Target, the LPS export ABC transporter periplasmic protein LptC from a Moraxellaceae bacterium: MDSRNILSVAGVLLVLGGVGYYWGLGHPQPLRTATEETRRPDYEAGNILFMESGKDGKLSRRLEAPSLRHFSSPDDQAEIDNPVMRLYADGREAWKLQAARGLSLQGSKEIRLEGGVIAERRDPEAVPLRFTTPSLTSWPDEERLQSTSGIHLVSPQGEISGQTLQASLRTSTVEINQNVTGTYAPARH

Starting binder, a 124-residue nanobody: QVQLVESGGGLVQAGGSLKVSCAASGRTFSTYFIAWFRQAPGKEREFVSGIDTDGSTYYADSVKGRFTISRDNTKNTVSLQMDSLKPEDTAVYYCAAGLRLRTGSHLAVIILYWGQGTQVTVSS

Predicted complex (target, then binder):
């Protein structure tokens, strides 16, 4: 259960990393002078839509955001506002992930989601599940995710909280540590 | 920057045909994946068809066999020929330009530029 939730969040981070990677490596922009004035983006786009289909031709991922800004200086950074990611299984929405802000740093070596990260299971045939954390960091080259700012997982059966989460996509492992608490509310007959 | 302008929308009877076109200005049109999306009232914008820089074409299942996308890089235009139209095809059709990610999936795209849209109405 926990590893599938983390892998869903990783989908959004991979999209953000792909955008930063593209502009950093394969799509040069006109050089902007990093002069005496405030830092300005060398690229802006509105109404961003990312879509991906699976091998069966059905929609598998969709990411929307009102804006994206890219900065070539100092270290190839990208910002995406209010990203909303939807993950699909068999053409049906399975997960929704959102944050107030996404950042790609150092040419996408580090991806951050900030301002409140929420992941929700949206499959109507599955038990509802809501995962939240104030921030989440990914290192795509290491296939690793981390939060140190508090983790909260809520379902109809109870809640689990912890201070840190670490996940490895390479080994499919998830750890929630430090001050881990859980409650359980048994269903009535 | 790429500016996209759609044309060719209108009213047509079910079973009829319509061609919508997208013209671009600004940056080289030939360097982008170009797509058509559509949005019916109260629904999300959905993918209809796309054409990559190498001429490869992509279609949503709902339009395969009825719609044909084509690209003319010398005129900076992309056209969508829509045949055997159904009332369900009624929507605002948007031209879009973006980047295709080649990551082993069938289709993964990031749309960066949108046109203003053209209305297509199919009456029964």
């Amino acid at each position: 259960m926990d590893s599938r939730n983390i892998l869903s969040v990783a989908g959004v981070l991979l999209v953000l990393g792909g955008v930063g990677y593209y502009w950093g490596l394969g799509h040069p922009q006109p050089l902007r002078t990093a002069t005496e004035e405030t830092r300005r983006p060398d690229y802006e786009a509105g109404n961003i839509l990312f879509m991906e289909s699976g091998k069966d031709g059905k929609l598998s991922r969709r990411l929307e955001a009102p804006s994206l800004r890219h900065f070539s200086s100092p270290d190839d950074q990208a910002e995406i506002d209010n990203p909303v990611m939807r993950l699909y299984a068999d053409g049906r929405e399975a997960w929704k992930l959102q944050a107030a802000r996404g950042l790609s740093l150092q040419g996408s070596k580090e991806i951050r989601l900030e301002g409140g990260v929420i992941a929700e299971r949206r499959d109507p045939e599955a038990v509802p599940l809501r995962f939240t954390t104030p921030s989440l960091t990914s290192w795509p080259d290491e296939e690793r995710l981390q939060s140190t700012s508090g983790i909260h997982l809520v379902s109809p059966q109870g809640e689990i909280s912890g201070q840190t989460l670490q996940a490895s996509l390479r080994t499919s492992t998830v750890e929630i540590n430090q001050n881990v608490t859980g409650t359980y509310a048994p269903a009535r007959h | 920057q790429v500016q996209l302008v759609e044309s060719g929308g209108g009213l047509v009877q079910a079973g009829g045909s319509l061609k919508v076109s997208c013209a671009a200005s600004g940056r080289t049109f030939s360097t982008y994946f170009i797509a058509w999306f559509r949005q019916a009232p109260g629904k999300e914008r959905e993918f209809v068809s796309g054409i990559d820089t190498d001429g490869s074409t992509y279609y949503a299942d709902s339009v395969k066999g009825r719609f044909t996308i084509s690209r003319d890089n010398t005129k900076n235009t992309v056209s969508l020929q829509m045949d055997s139209l159904k009332p369900e095809d009624t929507a605002v059709y948007y031209c879009a330009a973006g980047l295709r990610l080649r990551t082993g999936s069938h289709l993964a795209v990031i749309i960066l530029y949108w046109g203003q849209g053209t209305q297509v109405t199919v009456s029964s």

The site centers on the target strand from Leu49 to Ser53 and the loop that follows, with Tyr22 contributing from a helix. Binder CDR3 runs along this strand, pairing its Leu107, Val109 and Ile111 backbones with target Ser53, Met51 and Leu49. Binder framework residues Phe37, Phe47 and Trp114 cover target Leu49 and Met51. Numbering is sequential along each chain and follows no antibody scheme.

All structures and outcomes here are computed predictions, with no binding measurements behind them. Each step changes binder residues in the reference, the best design up to that point, and is compared with it.

Step 1, Leu101→Phe + Leu107→Met + Leu112→Arg, gives a large predicted loss. In the reference, these CDR3 residues meet target Phe50, Ser53, and Tyr43 with Ala45, respectively. Arg112 may bring charge to a surface better suited to leucine, but the variant has no reliable pose, and the changes cannot be separated.

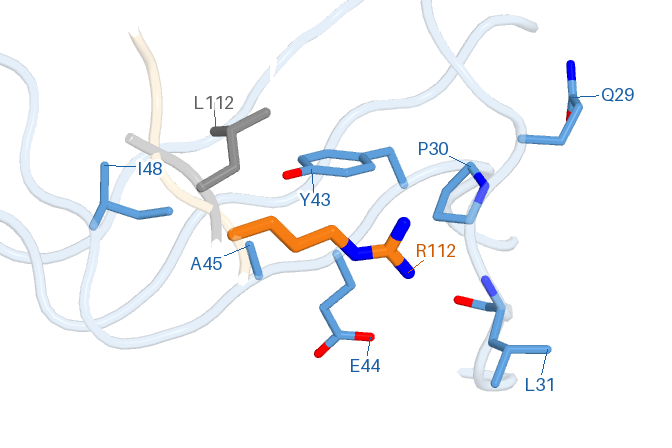
Leu112→Arg near target Tyr43 and Ala45, with the old side chain gray, the new one orange and target residues blue. Each close-up shows one of several predicted models, with close polar atoms joined by dashes; the description keeps to bonds found in a majority of the models.

In step 2, His106→Val + Ala108→Phe is expected to make a much weaker binder. His106 originally rests against target Lys55, and Ala108 against target Phe50 and Glu52. The variant cannot be placed with confidence. One possibility is that a ring at 108 is too bulky for such a close approach to the strand.

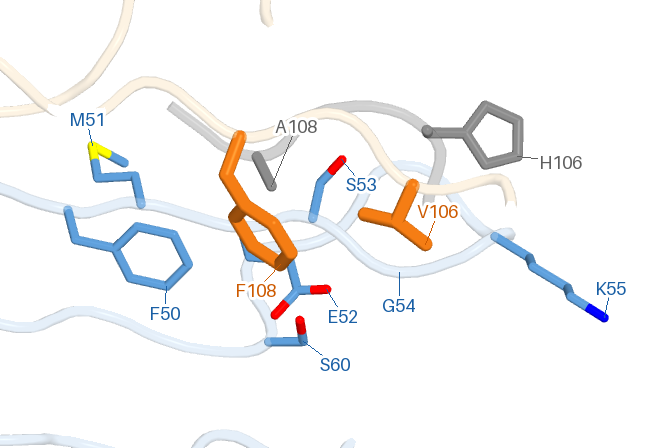
His106→Val + Ala108→Phe, overlaid on the earlier pose, beside target Phe50, Glu52 and Lys55.

Step 3 makes Ile111→Glu alone, and the predicted loss is large. Ile111 both pairs with the backbone of target Leu49 and packs against that residue. No dependable pose emerges with glutamate, probably because a carboxylate is costly to bury against a nonpolar surface.

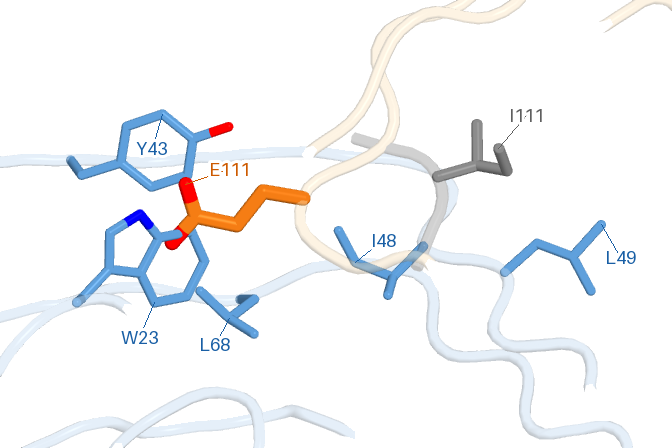
Ile111→Glu, overlaid on the earlier pose, near target Ile48 and Leu49.

With Ile110→Tyr, step 4 is expected to bind far more weakly. Ile110 only grazes target Val19, Ile48, Leu49 and Phe50, yet its replacement leaves the pose uncertain. Those light contacts do not explain so large an effect, though tyrosine may need more room than is available.

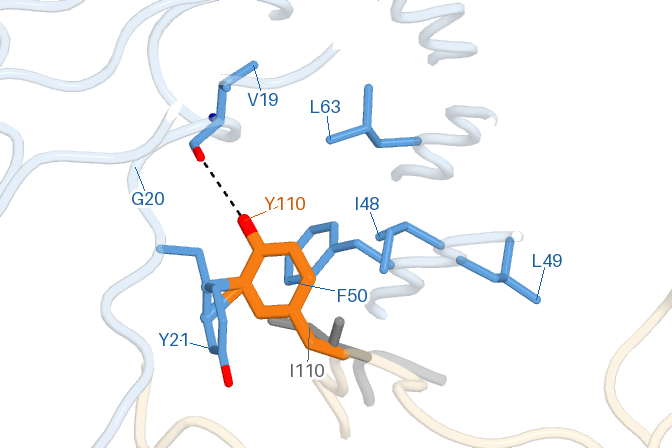
Ile110→Tyr among target Val19, Ile48, Leu49 and Phe50.

Step 5 combines Arg27→Gln + Leu99→Val + Ala108→Asn, for a large predicted loss. Arg27, in CDR1, has no steady target contact, whereas Leu99 lies against target Tyr22. Valine might fall short of that ring, or asparagine might crowd target Phe50. Without a trustworthy pose, neither idea can be checked.

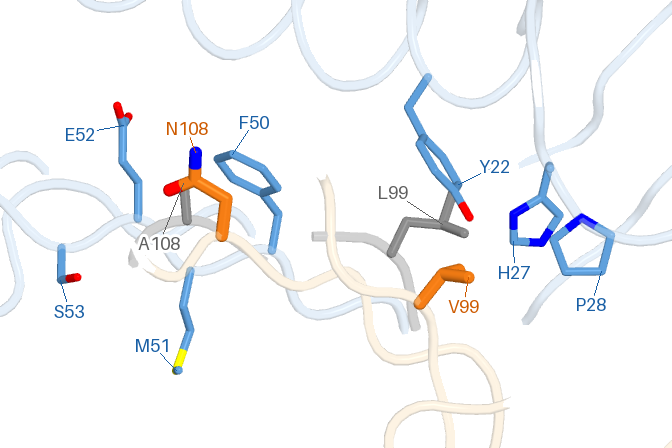
Leu99→Val + Ala108→Asn near target Tyr22, Phe50 and Glu52.

Step 6, Thr103→Ser + His106→Gly, is expected to be a stronger binder. Thr103 only brushes target Glu52, while Ser103 forms a hydrogen bond with it. Gly106 gives up the histidine's contact with target Lys55, and binder Leu101 and Ile110 gain packing against target Tyr22 and Ile48, respectively. The smaller residues may let CDR3 settle more closely, although neither can be credited alone. This design becomes the reference.

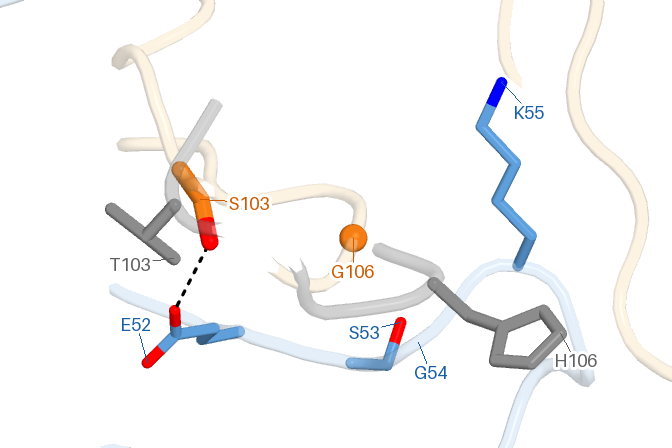
Thr103→Ser + His106→Gly beside target Glu52 to Lys55.

Ile111→Val, in step 7, brings a predicted gain. Valine keeps the backbone bond to target Leu49 and packs against Leu49 and Met51, as isoleucine does not in the current reference. The pose also shifts. Binder Phe47 leaves target Met51 to form a backbone bond with target Gly57, and binder Glu44 reaches target Tyr88. Binder Phe37 and Arg45 lose contacts with target Leu49 and Arg62, respectively. Removing one carbon while staying nonpolar and β-branched appears to allow a better seating, and Val111 is carried forward.

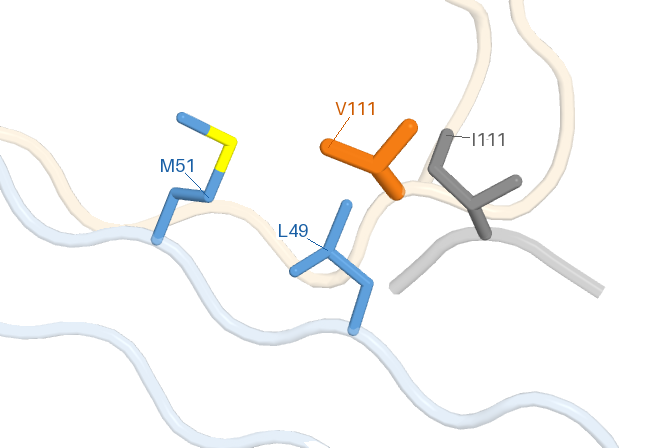
Ile111→Val beside target Leu49 and Met51.

Step 8, Thr53→Ser + Ala108→Ser, leaves predicted binding about the same. Binder position 53, in CDR2, has no steady target contact with either residue. Ser108 still touches target Phe50 and trades packing on target Glu52 for a hydrogen bond. A small polar residue thus seems to fit, without evident benefit, and the reference stands.

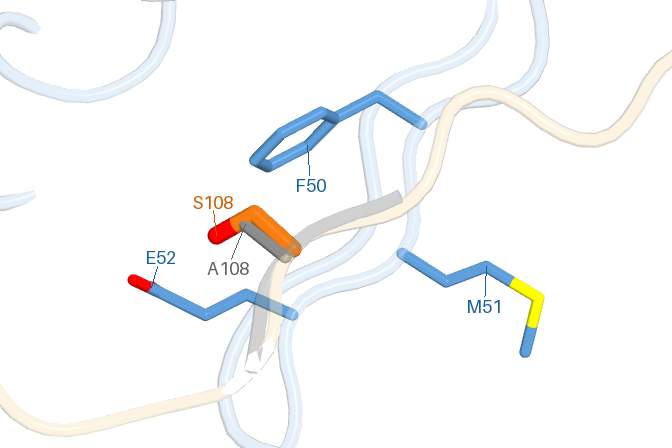
Ala108→Ser beside target Phe50, Met51 and Glu52.

In step 9, Leu107→Ser produces a large predicted loss. The backbone bond to target Ser53 survives, but the pose shifts. The contacts at 107 do not account for the result; a nonpolar side chain may help hold the loop in a shape that suits the target.

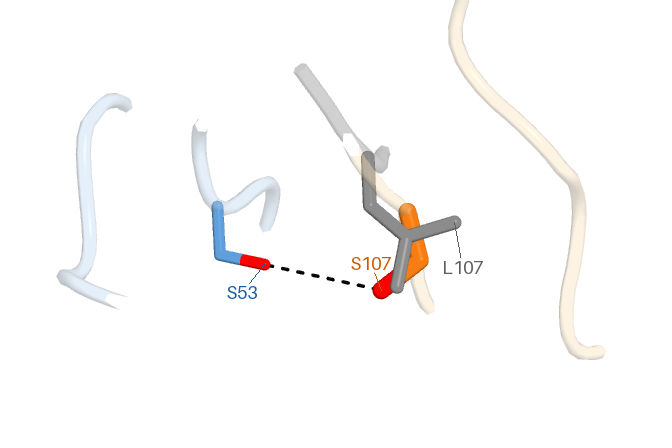
Leu107→Ser next to target Ser53.

Thr28→Ser + Leu107→Pro, in step 10, has little predicted effect. Position 28, in CDR1, makes no lasting target contact before or after. Pro107 retains the backbone bond to target Ser53, necessarily through its carbonyl, and also packs against that residue. Its nonpolar ring may supply support that serine lacks. Neither change is kept.

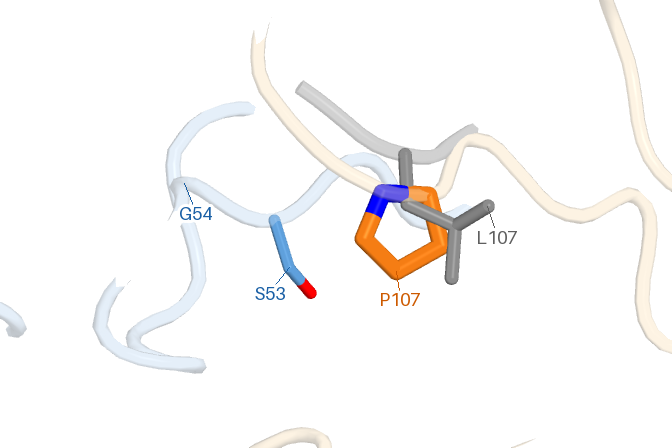
Leu107→Pro beside target Ser53 and Gly54.

Step 11, Thr31→Tyr + Arg102→Met + Val111→Trp, is expected to be a far weaker binder. Position 31 remains without steady contact, and Met102 loses the arginine's faint touch on target Tyr22. Trp111 holds on to target Leu49 but not Met51, and the binder adopts a different pose. The indole may be too large for the space valine fills, though the other changes could contribute.

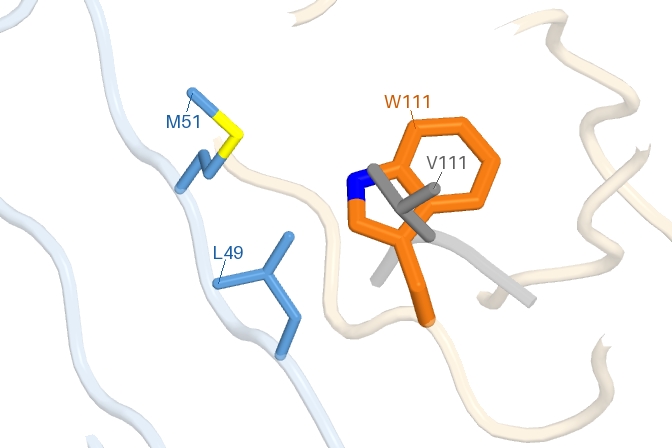
Val111→Trp near target Leu49 and Met51.

For Gly98→Asp + Ser103→Glu, step 12, the predicted loss is large. Gly98 has no steady target contact, while Ser103 hydrogen-bonds to target Glu52. Glutamate there could repel that carboxylate, and replacing glycine could distort the base of CDR3. The pose is too uncertain to tell these apart.

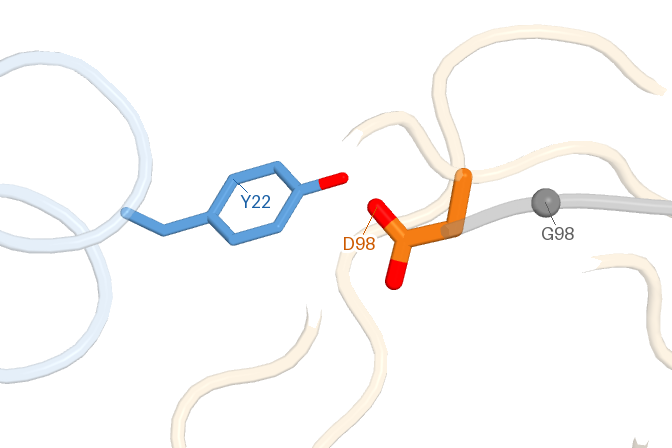
Gly98→Asp shown with target Tyr22.

Step 13 makes Leu101→Ile + Ile110→Val + Val111→Ile and is expected to bind much more weakly. Position 101 keeps target Phe50 but loses Tyr22. Position 110 moves from target Trp23, its partner in the current reference, to Phe50, and position 111 loses target Met51. The pose shifts, removing the framework contacts with target Gly57 and Tyr88. This largely undoes the rearrangement of step 7, which suggests that Ile111 plays a part.

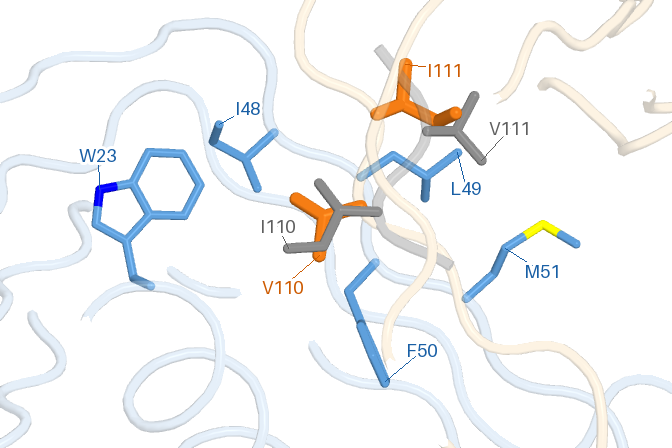
Ile110→Val + Val111→Ile near target Trp23, Leu49, Phe50 and Met51.

A large predicted loss follows Gly98→Leu + Leu107→Ser + Ala108→Arg in step 14. No convincing pose remains in which to trace the former contacts of 107 and 108 with target Phe50, Glu52 and Ser53. Ser107 is already unfavorable alone, so the result says little about Leu98 or Arg108.

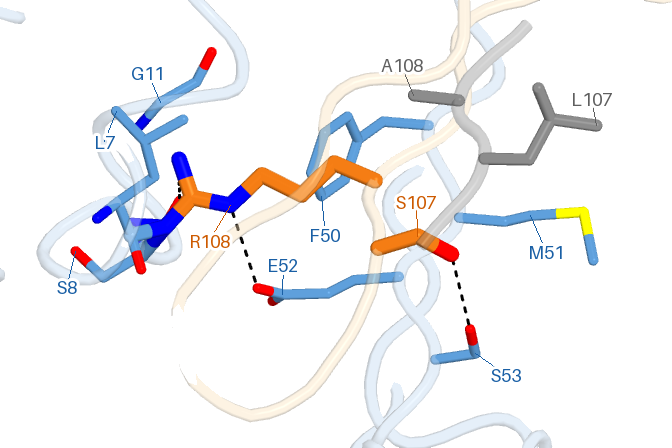
Leu107→Ser + Ala108→Arg near target Phe50 to Ser53.

Step 15, Arg102→Tyr + Ala108→Leu, is expected to be a much weaker binder. Arg102 only skims target Tyr22, whereas Ala108 fits against target Phe50 and Glu52. The variant again lacks a reliable pose. Every residue larger than serine at 108 has come with this outcome, which suggests limited space, although none is tested alone.

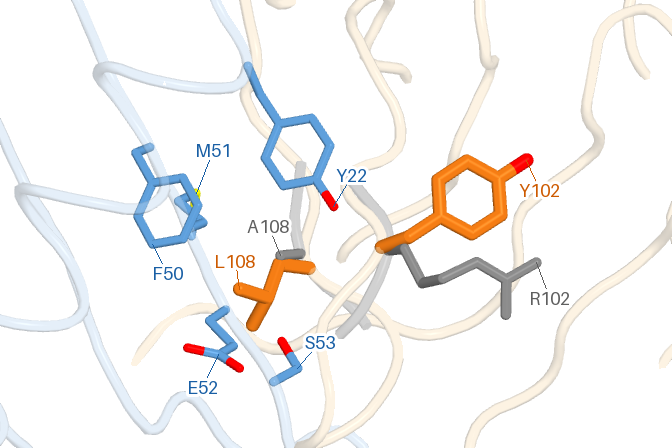
Arg102→Tyr + Ala108→Leu, overlaid on the earlier pose, near target Tyr22, Phe50 and Glu52.

Step 16 combines Ile34→Met + Leu101→Arg + Leu107→Phe, giving a predicted gain. Position 34, in CDR1, has no steady target contact in either form. Arg101 loses target Tyr22 but still packs on Phe50, as its long aliphatic stem allows. Phe107 preserves the bond to target Ser53 and adds packing on target Gly54 and Lys55. This extra coverage of the loop is a plausible source of the gain, but it is not isolated. All three changes enter the reference.

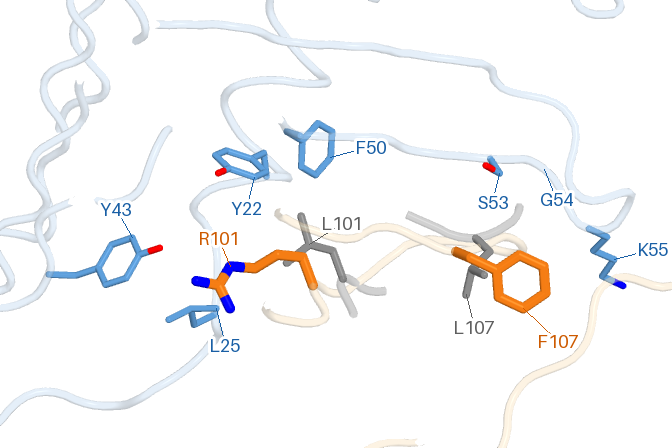
Leu101→Arg + Leu107→Phe near target Tyr22, Phe50, Gly54 and Lys55.

In step 17, Ser103→Arg is expected to give a weaker binder. The hydrogen bond to target Glu52 disappears, and arginine lies against target Tyr21 instead of forming a salt bridge. A short hydroxyl side chain seems to suit this position better than a long one, even of complementary charge. The reference keeps Ser103.

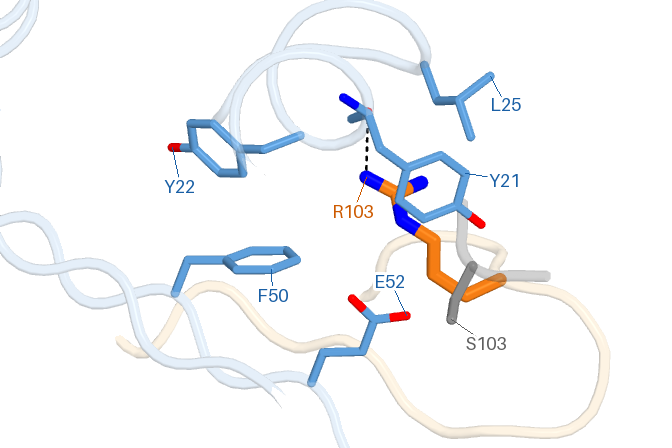
Ser103→Arg near target Tyr21 and Glu52.

The best design overall comes from step 16 and carries Ile34→Met + Leu101→Arg + Thr103→Ser + His106→Gly + Leu107→Phe + Ile111→Val. It is expected to be a far stronger binder than the starting nanobody, with moderate confidence in the modelled interface.

Final sequence: QVQLVESGGGLVQAGGSLKVSCAASGRTFSTYFMAWFRQAPGKEREFVSGIDTDGSTYYADSVKGRFTISRDNTKNTVSLQMDSLKPEDTAVYYCAAGLRRRSGSGFAVIVLYWGQGTQVTVSS

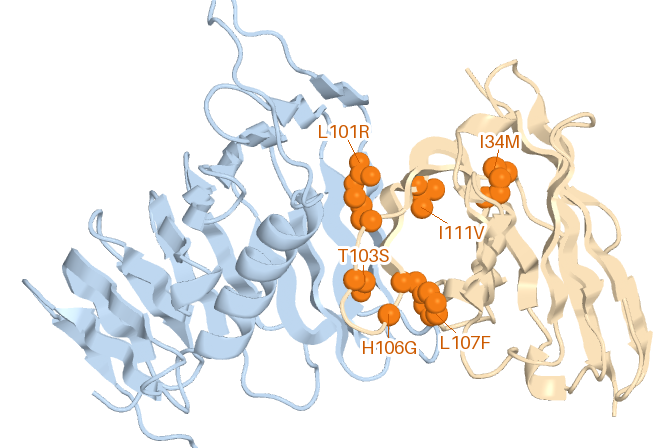
The final complex, with the target pale blue, the binder pale orange and side chains that differ from the start as orange spheres.

For this target, the predictions favor a CDR3 whose positions 107, 109 and 111 pair with the backbone of target Ser53, Met51 and Leu49. The preferred side chains are compact, nonpolar valine at 111, alanine or serine at 108, and a nonpolar residue at 107, where phenylalanine also covers the target loop. Serine at 103, introduced together with glycine at 106, bonds to target Glu52, while leucine or arginine at 101 packs on target Phe50. The framework completes the interface: binder Phe37 and Trp114 cover the target's Leu49–Met51 patch, and binder Phe47, Asp61 and Glu44 meet target Gly57, Lys55 and Tyr88, respectively.

The predictions most clearly disfavor glutamate at 111, tyrosine at 110, serine at 107 and, less severely, arginine at 103. On the weaker evidence of combined changes, they also argue against bulk at 108 or 111, glutamate at 103 and replacing Gly98.